A binder for this site on a DinB-like domain-containing protein from Deinococcus has to cover a mostly helical surface on which leucine, valine, alanine and tyrosine side chains lie among charged and polar groups. The problem is to bury the nonpolar parts without leaving the polar ones short of partners. All structures and effects described here are computed, and none has been confirmed by experiment.

Target sequence: MTPDLLRETLREVLYGPNPSFGLGTGLFSEKEAGLLRTVHGFSYAQAAAPAAPDRPSPAQVVVHLRQSLEHAAAELQDPLALRPDEPEAWDMQVTATLWRDELVRLARAGQALYDALYLPLNAEQTRLAHAAILHAAYHTGALRFHLGNLQAST

Starting binder, a 66-residue minibinder: MDFMSEEEFLARFAKLTDRDEKLALAKEYLIQQLIKNGELTEETIENIDSDGEILVTYLDIEARRR

Folding the sequences together gives this model.
Amino acid sequence: MTPDLLRETLREVLYGPNPSFGLGTGLFSEKEAGLLRTVHGFSYAQAAAPAAPDRPSPAQVVVHLRQSLEHAAAELQDPLALRPDEPEAWDMQVTATLWRDELVRLARAGQALYDALYLPLNAEQTRLAHAAILHAAYHTGALRFHLGNLQAST
Amino acid sequence: MDFMSEEEFLARFAKLTDRDEKLALAKEYLIQQLIKNGELTEETIENIDSDGEILVTYLDIEARRR
């Protein structure tokens, strides 16, 4: 995986092929497929509710993704970086105020990882970055499917 | 209120380096678009901080890709 391809893949995961300005030349996804647009599609009530019995809520998935992206960005910048002492996303009660803060933090975490991909990466760091991008794409797909089901039932 | 064009917004944004100033300009532009389109509501205002953040991060990423 080349550094240019890592960065272009992350950009598409976050924003879709061309999210704001009308020209798409996507690697793998459709217009409006980006993580950041998808999570803004949920109302707080939708985001706070479990996606299914015994499944995390969209809000918990967003916290999980924000933590994952921040951790990946920090590890690329400093392999000795300490993991922040935060609760597990799956154990969190996500309030309306926290939900809005987490949306802001998610966008910032995505940019932090993107900027870290301009660093020279060794093979292990390249694998870590690749895994973080795939993890974000995986959850984006799940969130998009759930959001589509919610919109179809109204 | 004088509405910023997209071209004027992008030109002003490109001159900023401070993130708080970038965010303020982005939110101003987005609010103007909501007013222009008749879409300013309690819901759209509640989203303005995160929408502004998305726009700022997108534009910073695009500028760096050059």

The binder docks mainly through its third helix, which runs from the target's His40 and Val104, past Tyr15 and Gln111, to Arg11, Asp115 and Tyr118. Each mutant is made from, and compared with, the best design so far, called the template. All edits are in the binder.

## Mutant 1: N37D/I54T

N37D/I54T is expected to enhance affinity. In the third helix, Ile54 packs against the target's Leu36 and His40, whereas the smaller Thr54 keeps only Leu36. The binder's Ser50 also gains contact with target Val104. Residue 37, in the second helix, has no lasting contact as either Asn or Asp. A smaller residue at 54 may let the helix seat better, although the two edits are not separated. This mutant becomes the template.

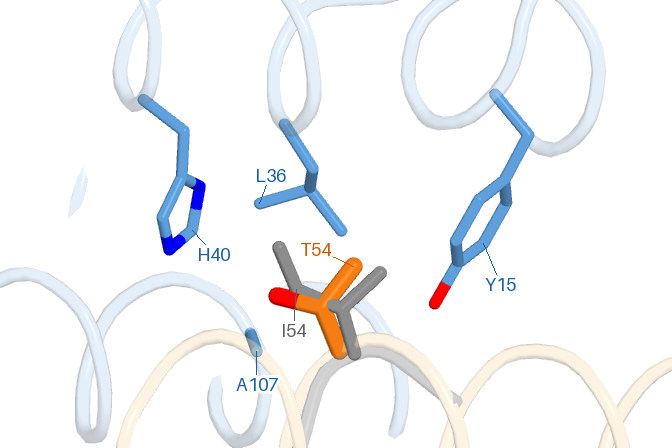
I54T near target Tyr15, Leu36, His40 and Ala107, with the old side chain gray, the new one orange and target residues blue. Dashes in these pictures mark polar contacts in a single prediction; the description keeps to bonds found in a majority of the models.

## Mutant 2: S50A/T57A

Making S50A/T57A is expected to help. Both edits remove a hydroxyl from the third helix. Ser50 hydrogen-bonds to target His40 and lies against Leu103 and Val104, while Ala50 retains just Leu103. Ala57 gives up the threonine's hydrogen bond to target Tyr15 but still rests on Ala107 and Gln111. Elsewhere, the binder's Tyr58 loses a backbone hydrogen bond with Tyr15, and its Glu46 reaches target Arg100. Alanine's helix preference and low cost of burial may outweigh the lost bonds. Both edits are carried forward.

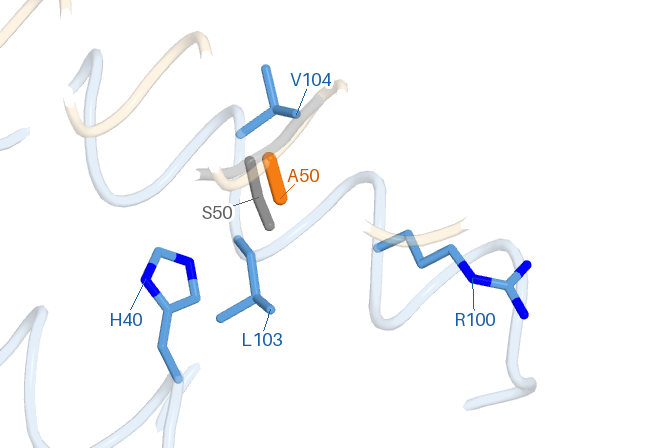
S50A beside target His40, Arg100, Leu103 and Val104.

## Mutant 3: D51Q/R64K

D51Q/R64K is expected to reduce affinity sharply. Arg64, near the end of the third helix, forms a salt bridge with target Asp115 and meets Tyr118 through packing and a backbone hydrogen bond. The mutant docks differently, and Lys64 keeps none of these contacts. Asp51 only grazes target His40, and Gln51 has no regular partner. The binder's Glu46 and Ile61 also leave target Arg100 and Tyr15. This pair alone cannot show which edit moves the binder, and the template stands.

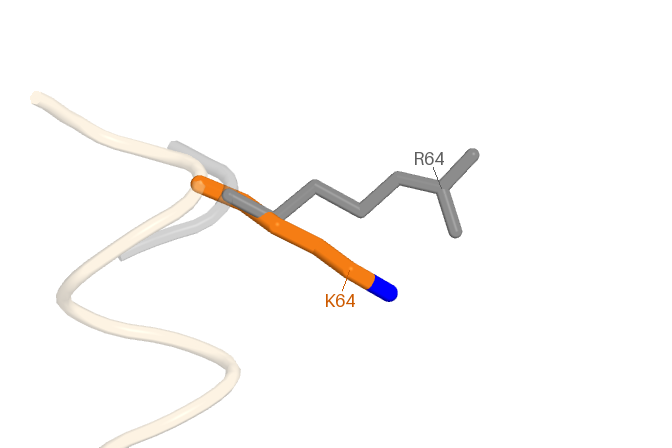
R64K, with the old binder overlaid on the new pose and no target residue near enough to draw.

## Mutant 4: E53A/R64K

With E53A/R64K, affinity is expected to stay about the same, so the template is kept. Lys64 now reproduces the arginine's contacts with target Asp115 and Tyr118, which points toward D51Q, or the combination, as the trouble in mutant 3. Ala53 remains on target Val104 but loses the glutamate's salt bridge to Arg108. The binder's Arg19, in the second helix, exchanges its hydrogen bond to target Gln111 for packing on Arg108. The lost salt bridge appears dispensable in this setting.

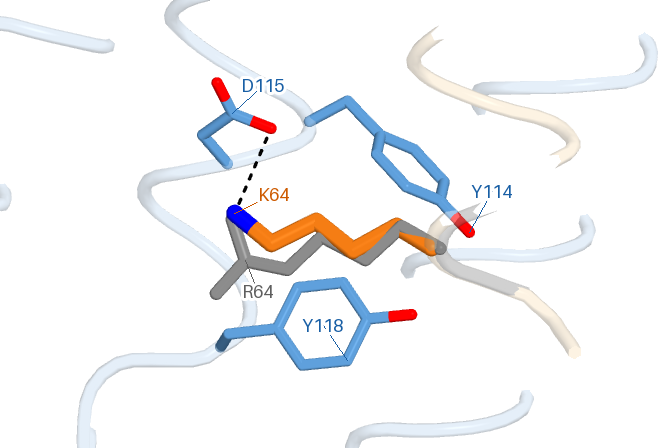
R64K beside target Tyr114, Asp115 and Tyr118.

## Mutant 5: A50S/E62D

A large loss of affinity is expected from A50S/E62D. The binder shifts, and Ser50 lacks the contact that Ala50 makes with target Leu103. Glu62 pairs with target Arg11, but the shorter Asp62 hydrogen-bonds to Tyr114 and Tyr118 instead. New contacts, including a salt bridge from the binder's Asp51 to target Arg37, come at the expense of those with Arg100 and Gln111. Since earlier templates dock with Ser50, the shortened acid is the likelier cause of the shift. Neither edit is kept.

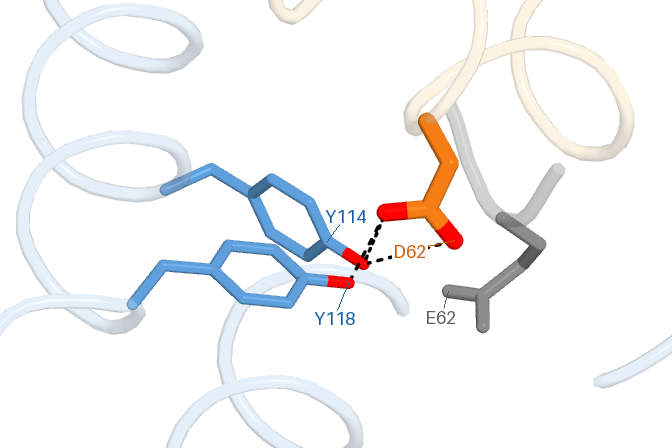
E62D near target Tyr114 and Tyr118, with the old binder superposed on the new pose.

## Mutant 6: E43N/N47D

E43N/N47D is expected to hurt. Both positions lie early in the third helix, where Glu43 brushes target Ser43 and Asn47 brushes target Arg100. Asn43 makes no persistent contact, while Asp47 forms a salt bridge with Arg100. The binder's Thr54 and Tyr58 also gain backbone hydrogen bonds with target Tyr15. These additions do not explain the decline, and the template is unchanged.

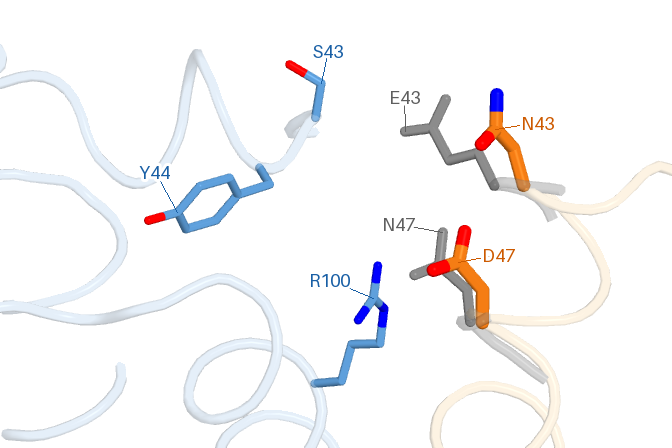
E43N/N47D near target Ser43, Tyr44 and Arg100.

## Mutant 7: D60N/R64K

The pair D60N/R64K is expected to enhance affinity. Asn60 preserves the aspartate's hydrogen bond to target Gln111 and also packs against that residue, while the binder's Ala57 loses touch with it. Lys64 again holds target Asp115 and Tyr118. A neutral amide should be cheaper to bury against glutamine than a carboxylate, so D60N is a plausible source of the gain, though it is not tested alone. This mutant is the new template.

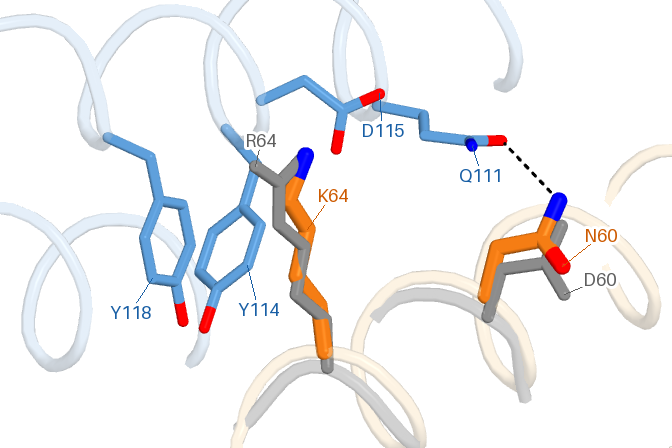
D60N/R64K beside target Gln111, Tyr114, Asp115 and Tyr118.

## Mutant 8: R19K/A57Y

R19K/A57Y is expected to hurt severely. The mutant has no reliably predicted binding mode, so its contacts cannot be read. In the template, Arg19 hydrogen-bonds to target Gln111 close to the like-charged Arg108, and Ala57 sits against target Ala107. A tyrosine ring probably cannot fit where two helices approach so closely, although the lysine may contribute. The template is retained.

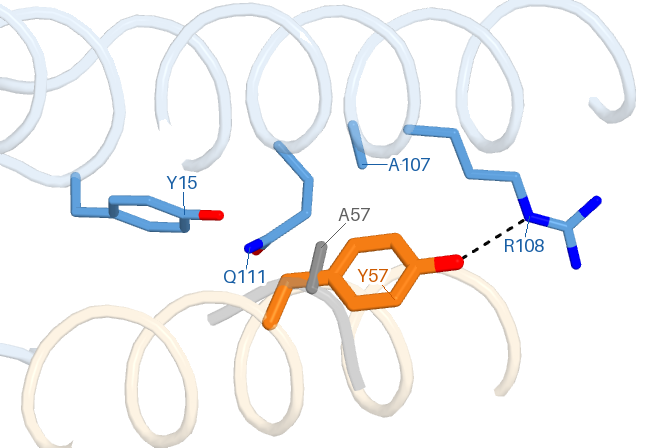
A57Y among target Tyr15, Ala107, Arg108 and Gln111.

## Mutant 9: F9L/D51Q

Affinity is expected to fall with F9L/D51Q. In the current template, Asp51 hydrogen-bonds to target His40, which Gln51 scarcely reaches. Residue 9, in the first helix, stays off the interface in both forms. The binder gains contacts with target Ser20 and Ala107, but its Arg19, Glu46 and Ala50 lose their holds on Gln111, Arg100 and Leu103. Both mutants containing Gln51 fare worse, suggesting that the short acid suits this spot. The edits are dropped.

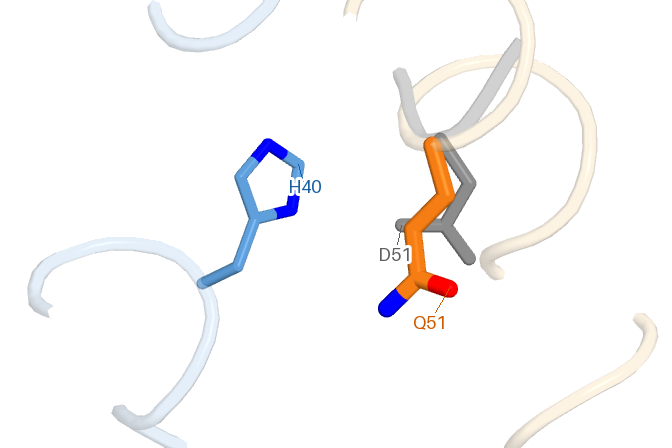
D51Q next to target His40.

## Mutant 10: Y58F/I61M

Y58F/I61M is expected to reduce affinity. Phe58 lies on target Tyr15, just as Tyr58 does. Met61 keeps the isoleucine's contacts with target Tyr15, Gln111 and Tyr114 and extends to Arg11 and Leu14. However, the binder's Asn60 loses its hydrogen bond to Gln111, and Thr54 no longer packs on target His40. The longer side chain may nudge the helix out of place, though the missing tyrosine hydroxyl could also matter. The template stays.

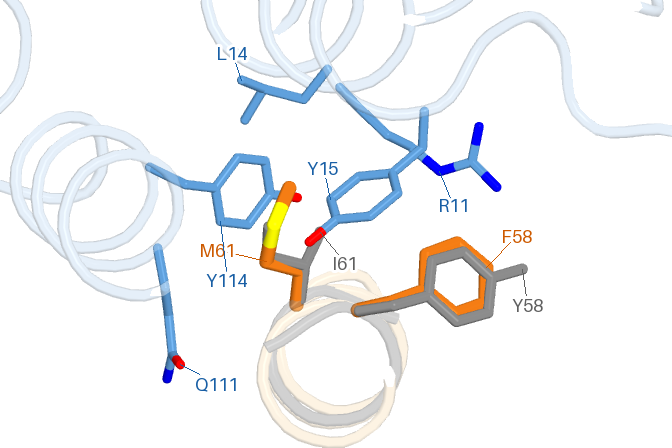
Y58F/I61M among target Arg11, Leu14, Tyr15, Gln111 and Tyr114.

## Mutant 11: V56S/E62G

For V56S/E62G, the expected reduction in affinity is large, and no dependable docked structure emerges. Val56 has no stable target contact in the template, but Gly62 removes the carboxylate that pairs with target Arg11. Glycine also tends to destabilize helices. Taken with mutant 5, this suggests a need for glutamate's charge and reach at 62. Neither edit is adopted.

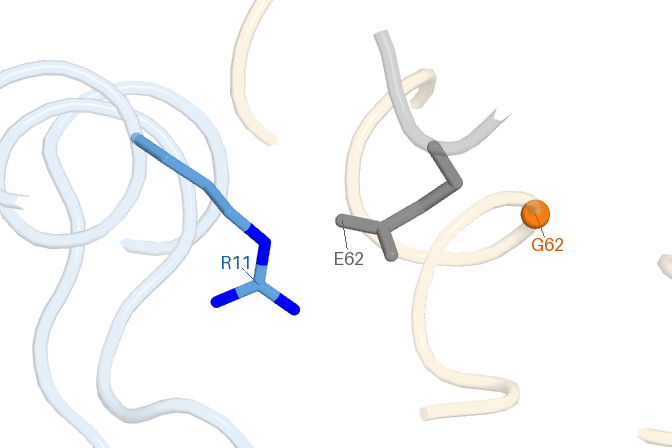
E62G near target Arg11, with the mutant placed in the template's pose.

## Mutant 12: E46M/D49F

E46M/D49F is expected to hurt badly, and the mutant's position on the target is uncertain. In the template, Glu46 packs against target Arg100 and forms a salt bridge with it, while Asp49 only skims Val104. Replacing both acids with hydrophobic residues removes negative charge near the arginine, which may account for the loss. The template is kept.

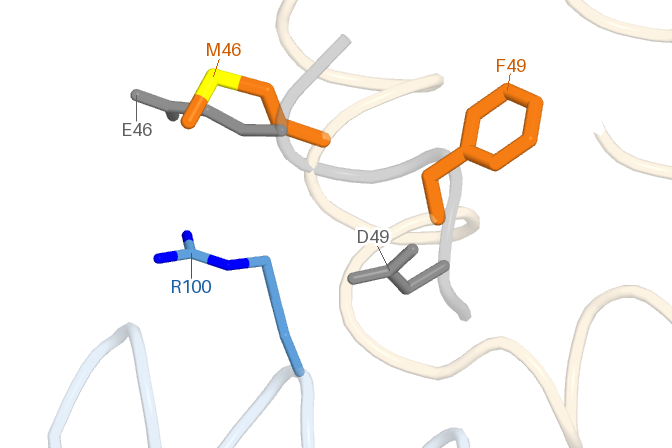
E46M/D49F near target Arg100, with the mutant overlaid on the template's pose.

## Mutant 13: E53L/V56I

A steep drop in affinity is expected for E53L/V56I, which yields no trustworthy complex. Leucine cannot replace the salt bridge from Glu53 to target Arg108, but Ala53 also lacks it in mutant 4, with little net change. Branched bulk beside target Val104 and Arg108 is thus a likelier problem, unless enlarging the noncontacting Val56 is responsible. Both edits are discarded.

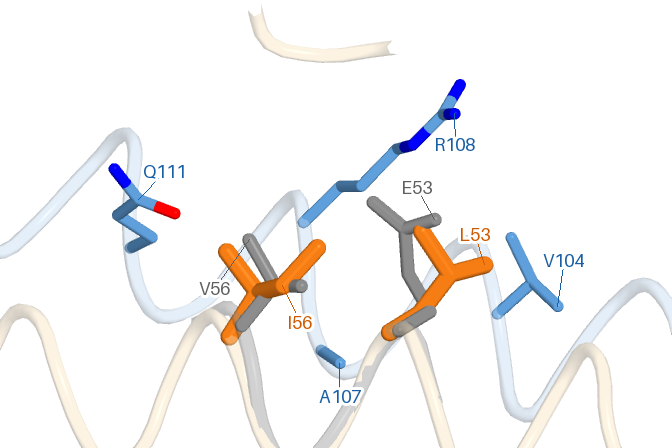
E53L/V56I near target Val104, Ala107, Arg108 and Gln111, shown in the template's pose.

## Mutant 14: T54N/K64V

T54N/K64V is expected to reduce affinity greatly, and its docking is unresolved. In this template, Thr54 packs against target Leu36 and His40 and hydrogen-bonds to the histidine. Asparagine lacks threonine's methyl group, and Val64 cannot form the lysine's salt bridge with target Asp115. Either loss could matter, and the template stands.

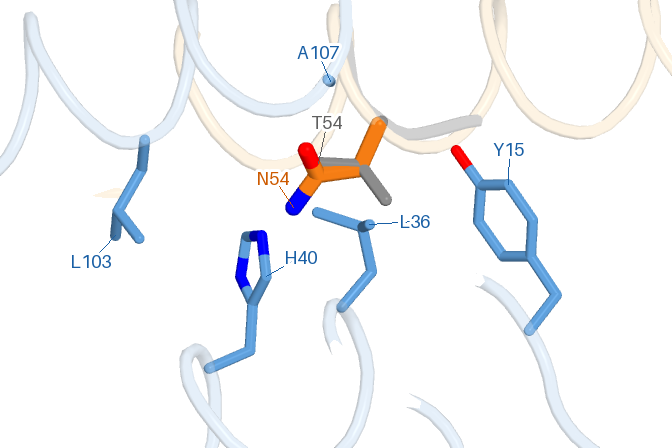
T54N among target Tyr15, Leu36, His40, Leu103 and Ala107, shown in the template's pose.

## Mutant 15: A50P/T54A

Combining A50P/T54A is expected to hurt considerably, with no credible placement on the target. Proline lacks a backbone NH and probably distorts the helix where Ala50 meets target Leu103. Ala54 also removes the hydroxyl that bonds to target His40 and offers less surface to Leu36. The edits are not kept.

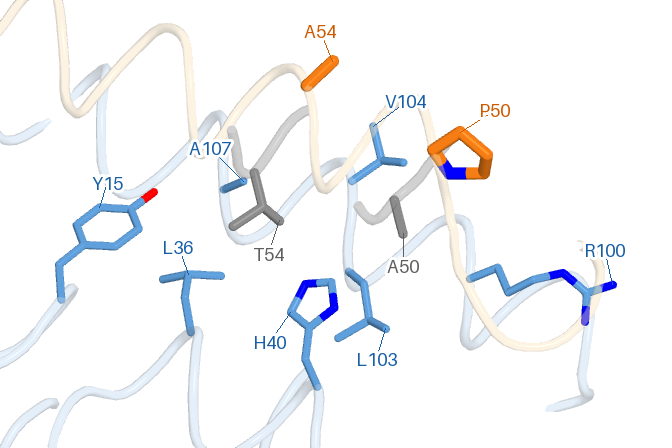
A50P/T54A near target Leu36, His40, Leu103 and Val104, with the mutant set in the template's pose.

## Mutant 16: E46D/T54F

E46D/T54F is expected to reduce affinity substantially. Phe54 spreads over target Leu36, Val39, Leu103 and Ala107, and both it and the binder's Tyr58 make backbone hydrogen bonds with target Tyr15. It loses the threonine's contacts with His40, however, and the shorter Asp46 hardly reaches target Arg100, forfeiting the salt bridge. The added packing apparently cannot offset these losses, so the template is unchanged.

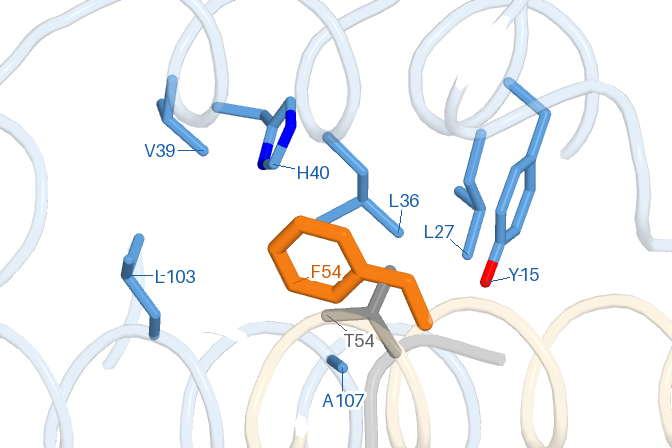
T54F among target Tyr15, Leu36, Val39, His40, Leu103 and Ala107.

## What the target wants

The best design is mutant 7, which carries N37D/S50A/I54T/T57A/D60N/R64K. Its interface is predicted with confidence, and its expected affinity is far above that of the starting binder.

Final sequence: MDFMSEEEFLARFAKLTDRDEKLALAKEYLIQQLIKDGELTEETIENIDADGETLVAYLNIEAKRR

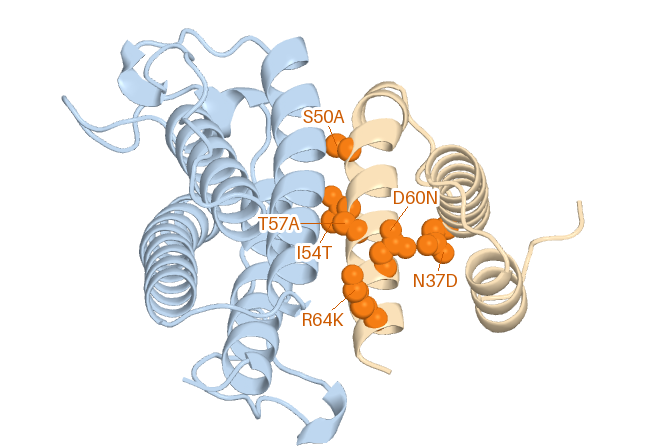
The final complex, with the target pale blue, the binder pale orange and side chains that differ from the start as orange spheres.

The predictions favor a helix with compact residues where it lies closest to the target, although paired edits make each single preference an inference. Alanine suits binder positions 50 and 57, against target Leu103 and Ala107. Threonine at 54 serves both Leu36 and His40, with Asp51 also bonding to the histidine. Further along, Tyr58 and Ile61 cover target Tyr15, and a neutral amide at 60 suits Gln111.

Toward the ends of the helix, the predictions favor long charged side chains: Glu46 for target Arg100, Glu62 for Arg11, and lysine or arginine at 64 for Asp115. The binder's Arg65 pairs with target Glu8 but is never varied, and the salt bridge from Glu53 to Arg108 appears optional.

They disfavor bulky hydrophobic residues at 53, 54 and 57, glutamine at 51, proline or glycine in the binding helix, and shortening or removing the acids at 46 and 62. Extra contacts alone are a poor guide, since several mutants add packing or a salt bridge and still lose predicted affinity.